Fitting an antibody to an arginine-rich helical surface

How does an antibody grip a surface crowded with arginines? Their side chains are long, flexible and costly to remove from water, and here they are interspersed with acidic and hydrophobic residues. The target is a helix-turn-helix domain-containing protein, and the binder is an antibody Fv. All structures and binding effects described here are computed, with none measured by experiment.

Target sequence: MVANMTPTETPAPPTEGTVTEASNAFDIPKRSLHRAIERGMIPARKIGPLFVVDMEAARLYGEVFKARRALDAYTGRAGGDE

Starting Fv: VH: QVQLVQSGAEVKKPGASVKVSCKASGYTFTNQYMNWVRQAPGQGLEWMGWIGPRFDDTNYAQKVQGRVTMTADTSTSTAYMDLRSLRSDDTAVYYCARDPDVDFDYDYWVWGQGTTVTVSS VL: DIVMTQTPLSLSVTPGQPASISCKSSQSFVDDNGDTDFYWYLQKPGQPPQLLIYKVSNRFSGVPDRFSGSGSGTDFTLKISRVEAEDVGIYYCMQSSDYKYTFGQGTKVEIK

Computed backbone of the complex, before any changes:
């Protein structure tokens, strides 16, 4: 059963979120997000032990991450045997 | 070219502290975790922990938790490992090692030359 | 914490003969992408460790093709098809997971 999609705008996604929220929202491993944060690729701030990240930057990083993995798989450079 | 240059050898008595430095060059210091690994004479490698210089976040191995503090000075691109309440079994060569860029399969740990710390009465 | 157990701890090999080193982890550490951050290092006397194999089976630049890595899950193997005098040293497996690193105990390889 498919609900009829009225032409409405969805609410804008949150501008900030935790690493867990970004990981779930954009299908990015948490370890990759933490490394990207440390490298300065994703704007973040630290609240106690938690990182709060710019969700649009995390989304864009996720697109780059997936494209890199797809390219590696296509060319045979995947991490396993090569 | 990435280089990690560590401070010189130390001789300490039990109960003292030691602070080993690791000056980094050839890369953006704040972009990579810095690991500390030690190796007792005739023994294997033991990971002690890392520091992330950008946010001063740390993660310590359980065996040294409570006795170690890892810090970074981004103005001098230098990481430090401070080990307190030294015991004779802390005698080891202490290495700093820069974490790899996980987005590049060819990037790996780059090791400092090691710092010998001898703890004896 | 994950424990990495190497066997054997010492290996004495006739030159030109094969060698095999096992590393077992106490639990699986394959990440969400199916990548296994598992490495083999060689430490020659008086030197820091040198990378041989990254991500289970990939030879680092300049490492001879007589070195090969394999494994999955919790069981990993380094093979040297023909041991040469320059291969003497202590071999370590290392893993990365949960923002931590763990080395195996090391395997000393000698020529007899």
């Amino acid at each position: 059963m498919v609900a009829n999609m009225t032409p409405t705008e969805t609410p804008a996604p949150p501008t900030e979120g935790t690493v867990t929220e970004a990981s779930n929202a954009f299908d990015i491993p948490k370890r990759s997000l933490h490394r990207a944060i440390e490298r300065g690729m994703i704007p973040a701030r630290k609240i106690g032990p938690l990182f709060v990240v710019d969700m649009e930057a995390a989304r864009l990083y996720g697109e780059v991450f997936k494209a890199r993995r797809a390219l590696d798989a296509y060319t045979g450079r995947a991490g396993g045997d090569e | 070219q990435v280089q990690l240059v560590q401070s010189g050898a130390e001789v300490k008595k039990p109960g003292a502290s030691v602070k080993v430095s690791c000056k980094a060059s050839g890369y953006t210091f704040t972009n990579q975790y810095m690991n500390w690994v030690r190796q007792a004479p005739g023994q294997g490698l033991e990971w002690m922990g890392w520091i992330g210089p950008r946010f001063d976040d740390t993660n310590y191995a359980q065996k040294v938790q409570g006795r170690v503090t890892m810090t970074a000075d981004t103005s001098t691109s230098t990481a430090y490992m401070d080990l307190r309440s030294l015991r004779s079994d802390d005698t080891a060569v202490y290495y700093c090692a820069r974490d790899p860029d996980v987005d590049f399969d060819y990037d790996y740990w780059v090791w400092g030359q090691g710092t010998t710390v001898t703890v004896s009465s | 914490d994950i424990v990495m157990t190497q066997t054997p701890l010492s290996l004495s090999v006739t030159p030109g003969q094969p060698a095999s080193i096992s590393c077992k982890s106490s639990q699986s550490f394959v990440d969400d992408n199916g990548d296994t951050d598992f490495y083999w290092y060689l430490q020659k006397p008086g030197q820091p460790p040198q990378l041989l194999i990254y991500k289970v089976s990939n030879r680092f630049s300049g490492v001879p093709d007589r070195f090969s890595g394999s494994g999955s899950g919790t069981d990993f193997t380094l093979k040297i098809s023909r041991v040469e005098a320059e291969d003497v040293g202590i071999y370590y497996c290392m893993q990365s997971s949960d923002y931590k690193y763990t080395f195996g105990q090391g395997t000393k390889v000698e020529i007899k």

The prefixes H: and L: mark the binder's heavy and light chains, each numbered sequentially, while unprefixed residues belong to the target. Each variant is made from and compared with the incumbent, the best design so far.

What happens when H:Q32N in CDR-H1 is paired with L:S96E in CDR-L3? The result is a predicted gain, and both mutations carry forward. The serine only grazes R31, whereas glutamate forms salt bridges with both R31 and R35 on a target helix. Position H:32 makes no steady contact in either form. Charge pairing is the likely explanation, though neither mutation is tested alone.

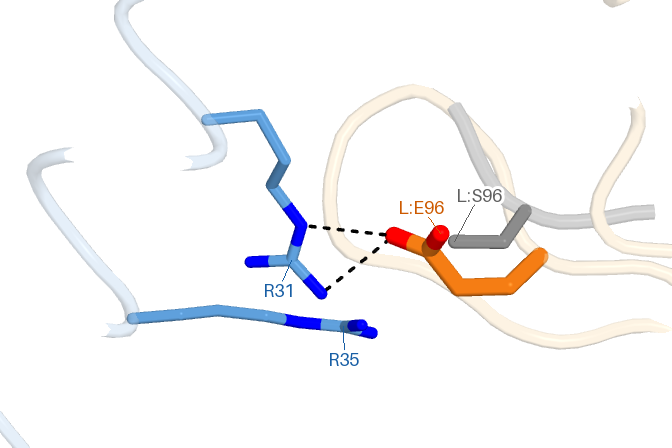
L:S96E beside R31 and R35, with the old side chain gray, the new one orange and target residues blue. Dashes in these pictures mark polar contacts in a single prediction; the description keeps to bonds found in a majority of the models.

What does the framework mutation L:Y54T do? The modelled interface improves, making this variant the incumbent. Neither tyrosine nor threonine holds a steady target contact, so the effect appears indirect. Elsewhere, H:D103 gains a salt bridge with R35, while L:N33 stops resting against F65 and R69.

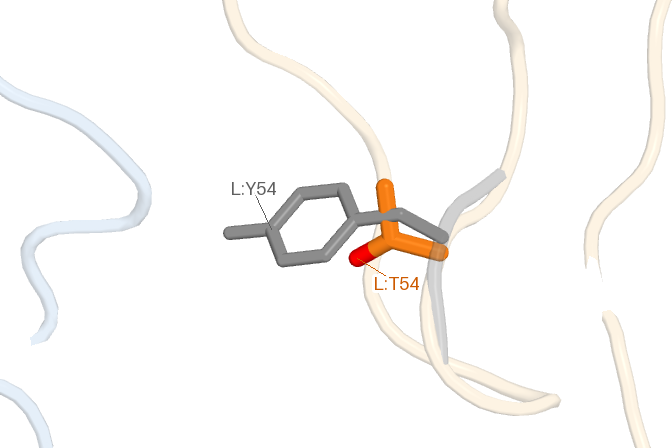
L:Y54T, with the old binder laid onto the new pose and no target residue near enough to draw.

How do L:D37Y in CDR-L1 and L:Y99L in CDR-L3 fare together? Their predicted effect is positive, and both are kept. L:D37, paired with R31 at the start, has no steady contact in the incumbent; tyrosine lies against that arginine and hydrogen-bonds to it. Leucine at L:99 preserves packing with R31 and H34 and adds R35. L:N33 regains R69, although H:D103 loses S32 and R35. A closer fit around the arginines may help, but the credit cannot be divided.

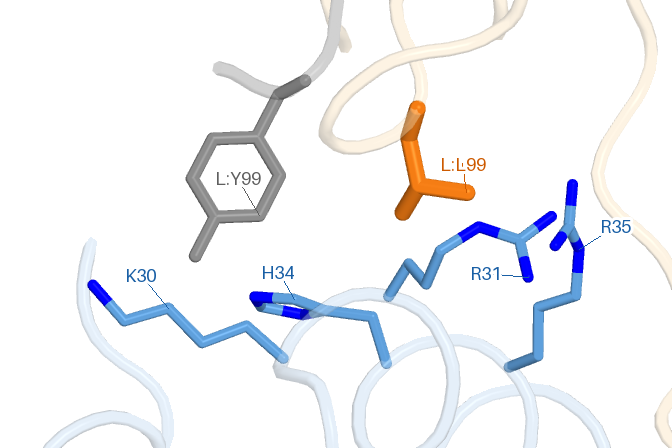
L:Y99L with K30, R31, H34 and R35.

What follows from combining H:P53R in CDR-H2 with L:Y37W? The modelled interface deteriorates, so the incumbent stays. Tryptophan lies against P29 and R31 but lacks the tyrosine's hydrogen bond. H:R53 makes a backbone hydrogen bond to E38, which proline only brushes. The pose shifts, separating H:D57 from F51 and L:N33 from R69. The larger ring, the lost proline rigidity or the added positive charge could each be responsible.

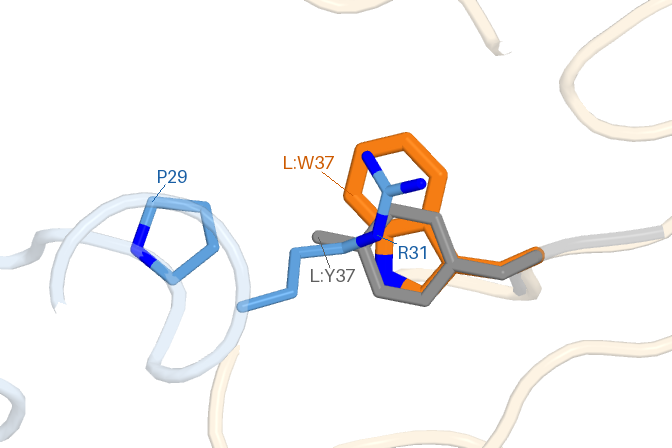
L:Y37W near P29 and R31, with the old binder laid onto the new pose.

How does CDR-H3 respond to H:F104L? This single mutation brings a predicted gain and joins the incumbent. Phenylalanine scarcely reaches R68, while leucine nestles against R39 and M41 and makes a backbone hydrogen bond to R68. As the pose shifts, H:D101 pairs with R31 and H:D99 gains a backbone hydrogen bond to R35, though L:Y37 loses its hydrogen bond. The smaller, branched hydrophobe probably lets the loop seat better.

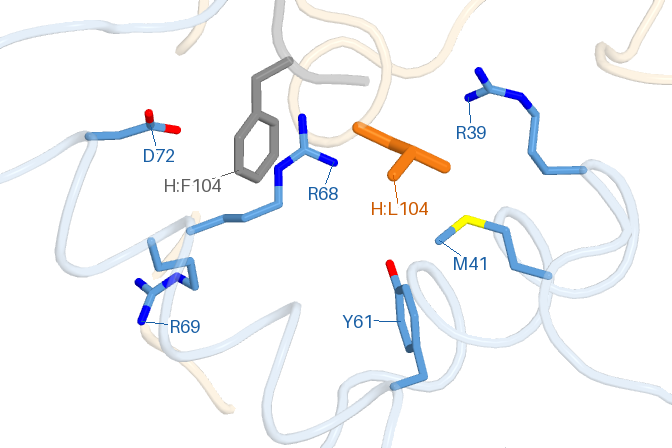
H:F104L among R39, M41, Y61, R68, R69 and D72.

What comes of H:D99Y in CDR-H3 together with L:T54L? A large predicted loss follows, and neither is retained. Tyrosine still touches and hydrogen-bonds to R35, but cannot replace the aspartate's salt bridge. Position L:54 merely trades a faint contact with G79 for one with G80. The pose moves, and H:Y33 and H:R54 lose hydrogen bonds to the helix. Removing the charge is a plausible cause, although the framework mutation may contribute.

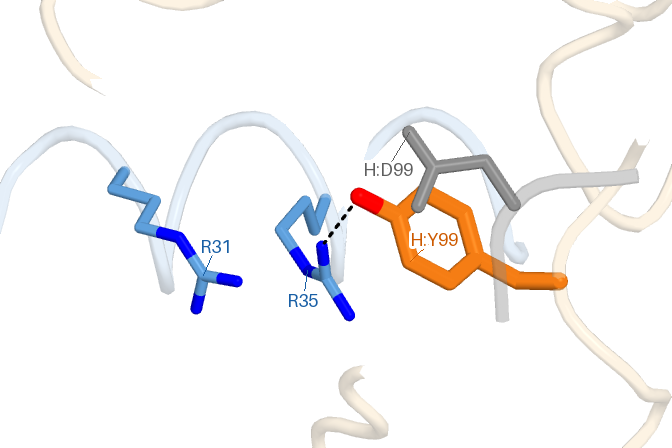
H:D99Y beside R31 and R35.

What if L:E96D shortens the CDR-L3 acid? The predicted effect is negative, so glutamate remains. Aspartate keeps the salt bridges with R31 and R35 but no longer packs against R31, and H:D101 loses its own bridge to that residue. Since the charge is unchanged, glutamate's extra methylene seems to supply useful reach and packing.

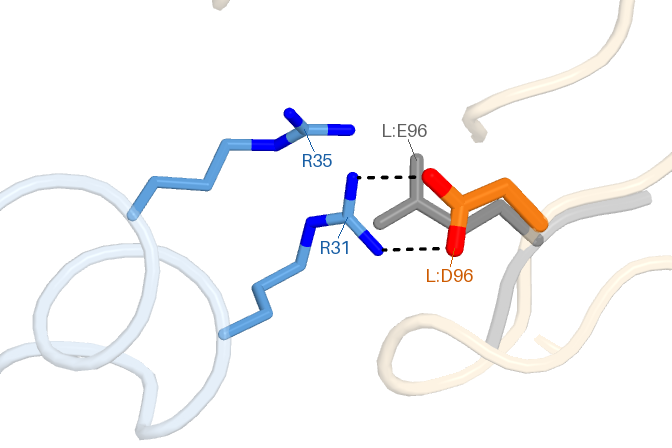
L:E96D with R31 and R35.

And if H:D101E lengthens an acid in CDR-H3? The answer is a predicted loss, leaving aspartate in place. H:D101 bridges R31 and R35 and lies against R35, whereas glutamate only skims R35 and R39. Backbone hydrogen bonds involving H:R54 and H:D99 also disappear. The longer side chain apparently fits poorly where the shorter one meets both arginines.

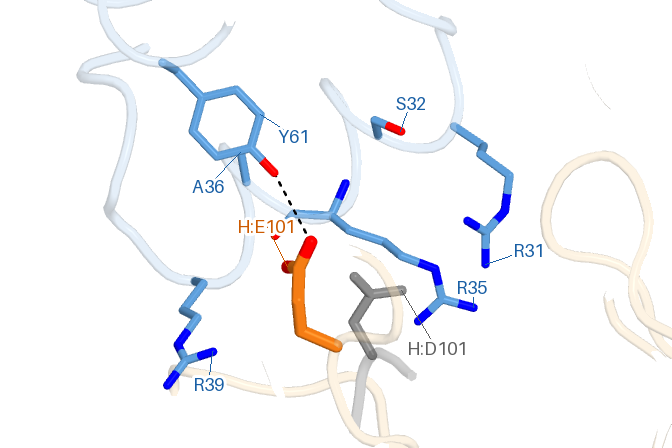
H:D101E amid R31, S32, R35, A36, R39 and Y61.

How does H:P53R perform alongside H:L104V? The modelled interface deteriorates sharply, and the pair is dropped. H:R53 again makes its backbone hydrogen bond to E38, but valine keeps none of leucine's contacts with R39, M41 and R68. In the shifted pose, H:D107 pairs with R31 and R35 while H:D101 loses its bridge to R31. Valine may be too short, yet H:P53R also appears in an earlier losing variant and may share the blame.

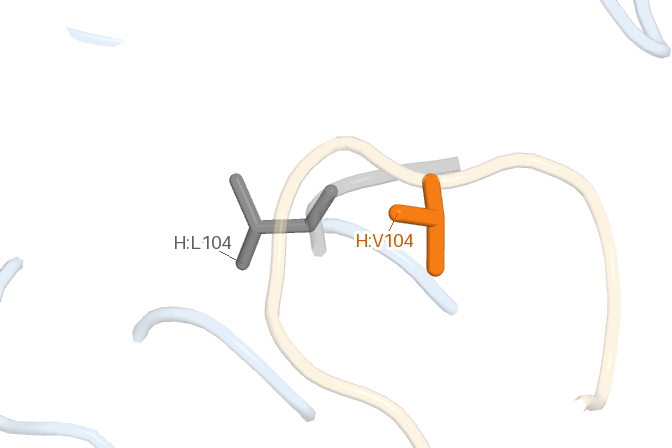
H:L104V, with the old binder laid onto the new pose and no target residue within drawing range.

What is the effect of H:D99E, which conserves the charge? It is negative in the prediction, and the incumbent stands. Glutamate retains the salt bridge with R35, but the backbone hydrogen bond goes, and H:D101 turns from R31 toward R39. This suggests that aspartate's geometry helps organize the loop, so charge alone is insufficient.

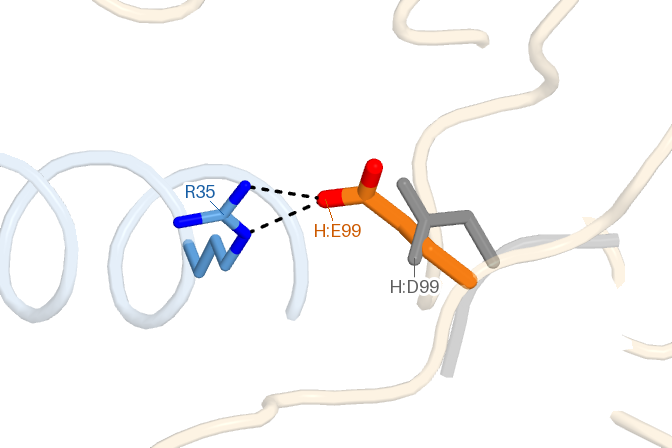
H:D99E next to R35.

Where does L:S61K in CDR-L2 leave the design? Predicted binding is essentially unchanged, and serine stays. It has no steady target contact, and lysine only brushes G80 and D81 in the terminal loop. An opposite charge nearby seems to offer little without a settled pairing.

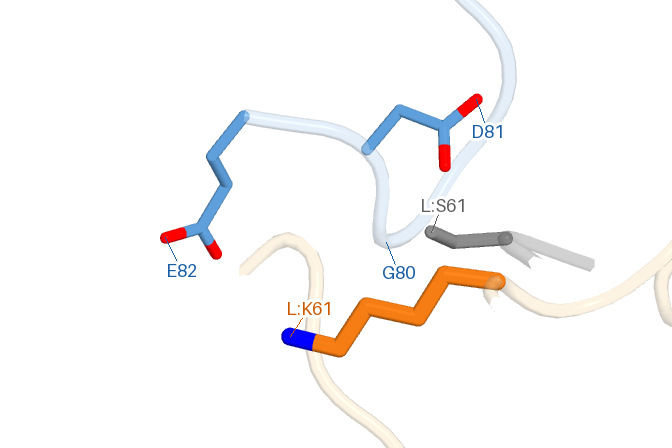
L:S61K near G80, D81 and E82.

What happens when H:D57Y places a ring in CDR-H2? The modelled interface deteriorates, and the mutation is set aside. Aspartate rests against the strand residues K46 and F51 and forms a salt bridge with K46; tyrosine instead lies against H34 and F51. The pose shifts, costing H:D99 its backbone hydrogen bond and H:D101 its bridge to R31. Either the added bulk or the lost charge could explain this.

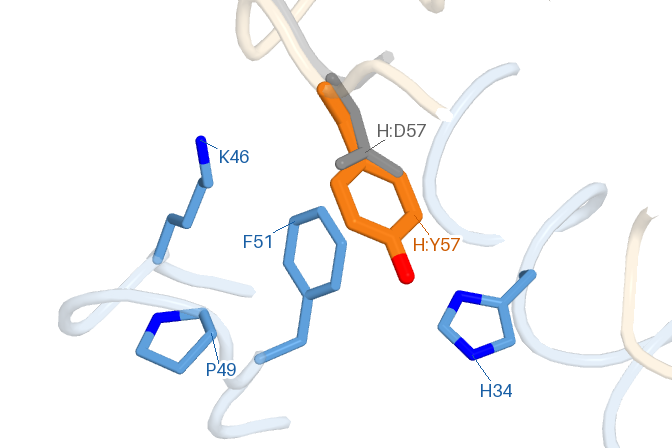
H:D57Y with H34, K46, P49 and F51.

How does H:N31D in CDR-H1 compare? Its predicted effect is neutral, so asparagine is retained. Both residues lie against R39, and aspartate adds a salt bridge. That added contact brings no evident benefit, perhaps because R39 already pairs with H:D105 or because shedding water offsets the attraction.

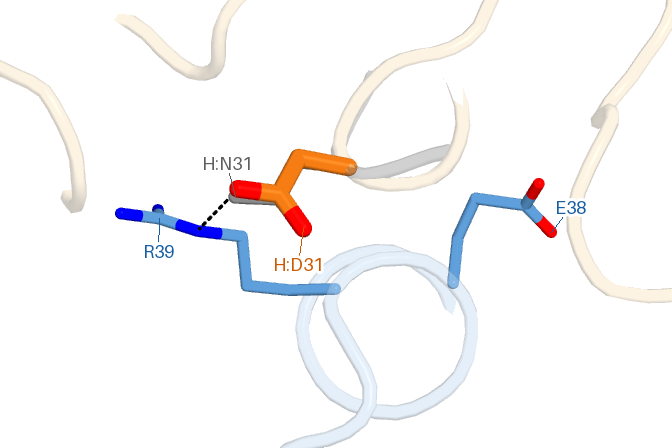
H:N31D beside E38 and R39.

What does removing a CDR-H3 ring through H:Y106S do? The prediction stays about level, and the incumbent keeps tyrosine. H:Y106 hydrogen-bonds to R68 and D72 and packs against both and R77, while serine hardly reaches R68. The backbone hydrogen bond of H:L104 is lost too. The contacts do not explain why so much can go at so little cost.

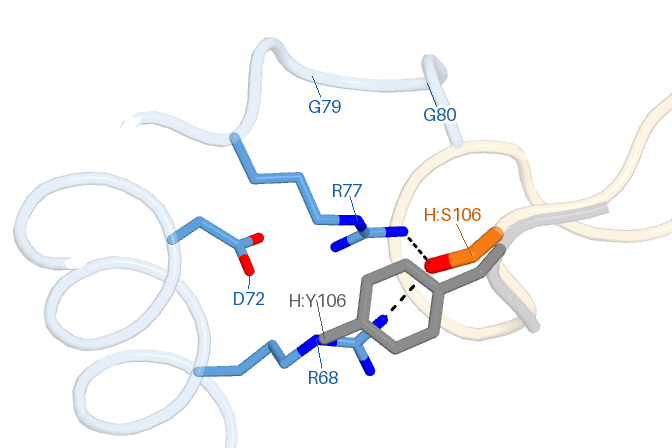
H:Y106S with R68, D72, R77, G79 and G80.

What about a small, uncharged side chain, as in H:D57T? There is no clear predicted change, and aspartate stays. Threonine gives up the salt bridge and only grazes K46 and F51. The bridge therefore looks dispensable, which points to bulk and the shifted pose as the likelier trouble with H:D57Y.

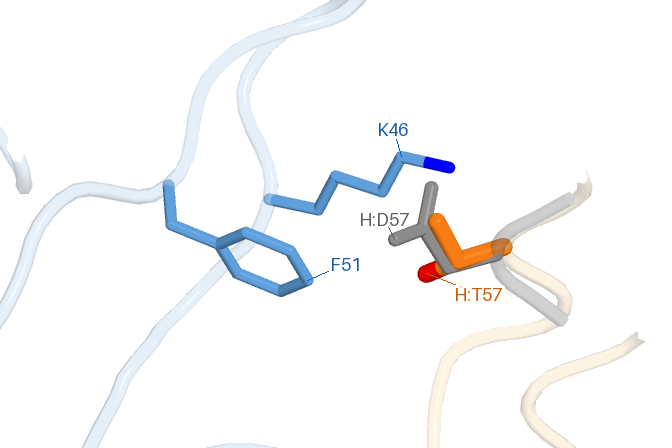
H:D57T beside K46 and F51.

The best design overall carries H:Q32N, H:F104L, L:D37Y, L:Y54T, L:S96E and L:Y99L. It shows a large predicted gain over the start, with a confidently modelled interface.

Final Fv: VH: QVQLVQSGAEVKKPGASVKVSCKASGYTFTNNYMNWVRQAPGQGLEWMGWIGPRFDDTNYAQKVQGRVTMTADTSTSTAYMDLRSLRSDDTAVYYCARDPDVDLDYDYWVWGQGTTVTVSS VL: DIVMTQTPLSLSVTPGQPASISCKSSQSFVDDNGDTYFYWYLQKPGQPPQLLITKVSNRFSGVPDRFSGSGSGTDFTLKISRVEAEDVGIYYCMQESDLKYTFGQGTKVEIK

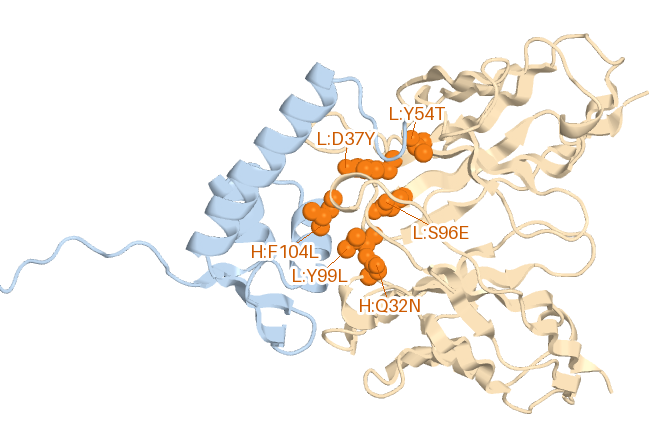
The final complex, with the target pale blue, the binder pale orange and side chains that differ from the start as orange spheres.

What, then, does this target want? The predictions favor acids of particular lengths around R31 and R35: aspartate at H:99 and H:101, and glutamate at L:96. They also favor leucine at H:104 against R39 and M41, and threonine over tyrosine at L:54, apparently indirectly. L:Y37 and L:L99 supply packing around R31, though they are supported only as a pair. H:Y33 and H:R54 hydrogen-bond to the helix backbone, and H:F55 covers I37, A44 and F51, but no variant tests these positions.

The modelled interface tolerates the mutations tried at H:31, H:106 and L:61, as well as threonine at H:57, without benefiting from them. The predictions argue against resizing the central acids or placing tyrosine at H:57 and, less certainly because they come in pairs, against H:D99Y, L:T54L, H:L104V, H:P53R and L:Y37W. Above all, they favor side chains that keep CDR-H3 and CDR-L3 seated around R31 and R35.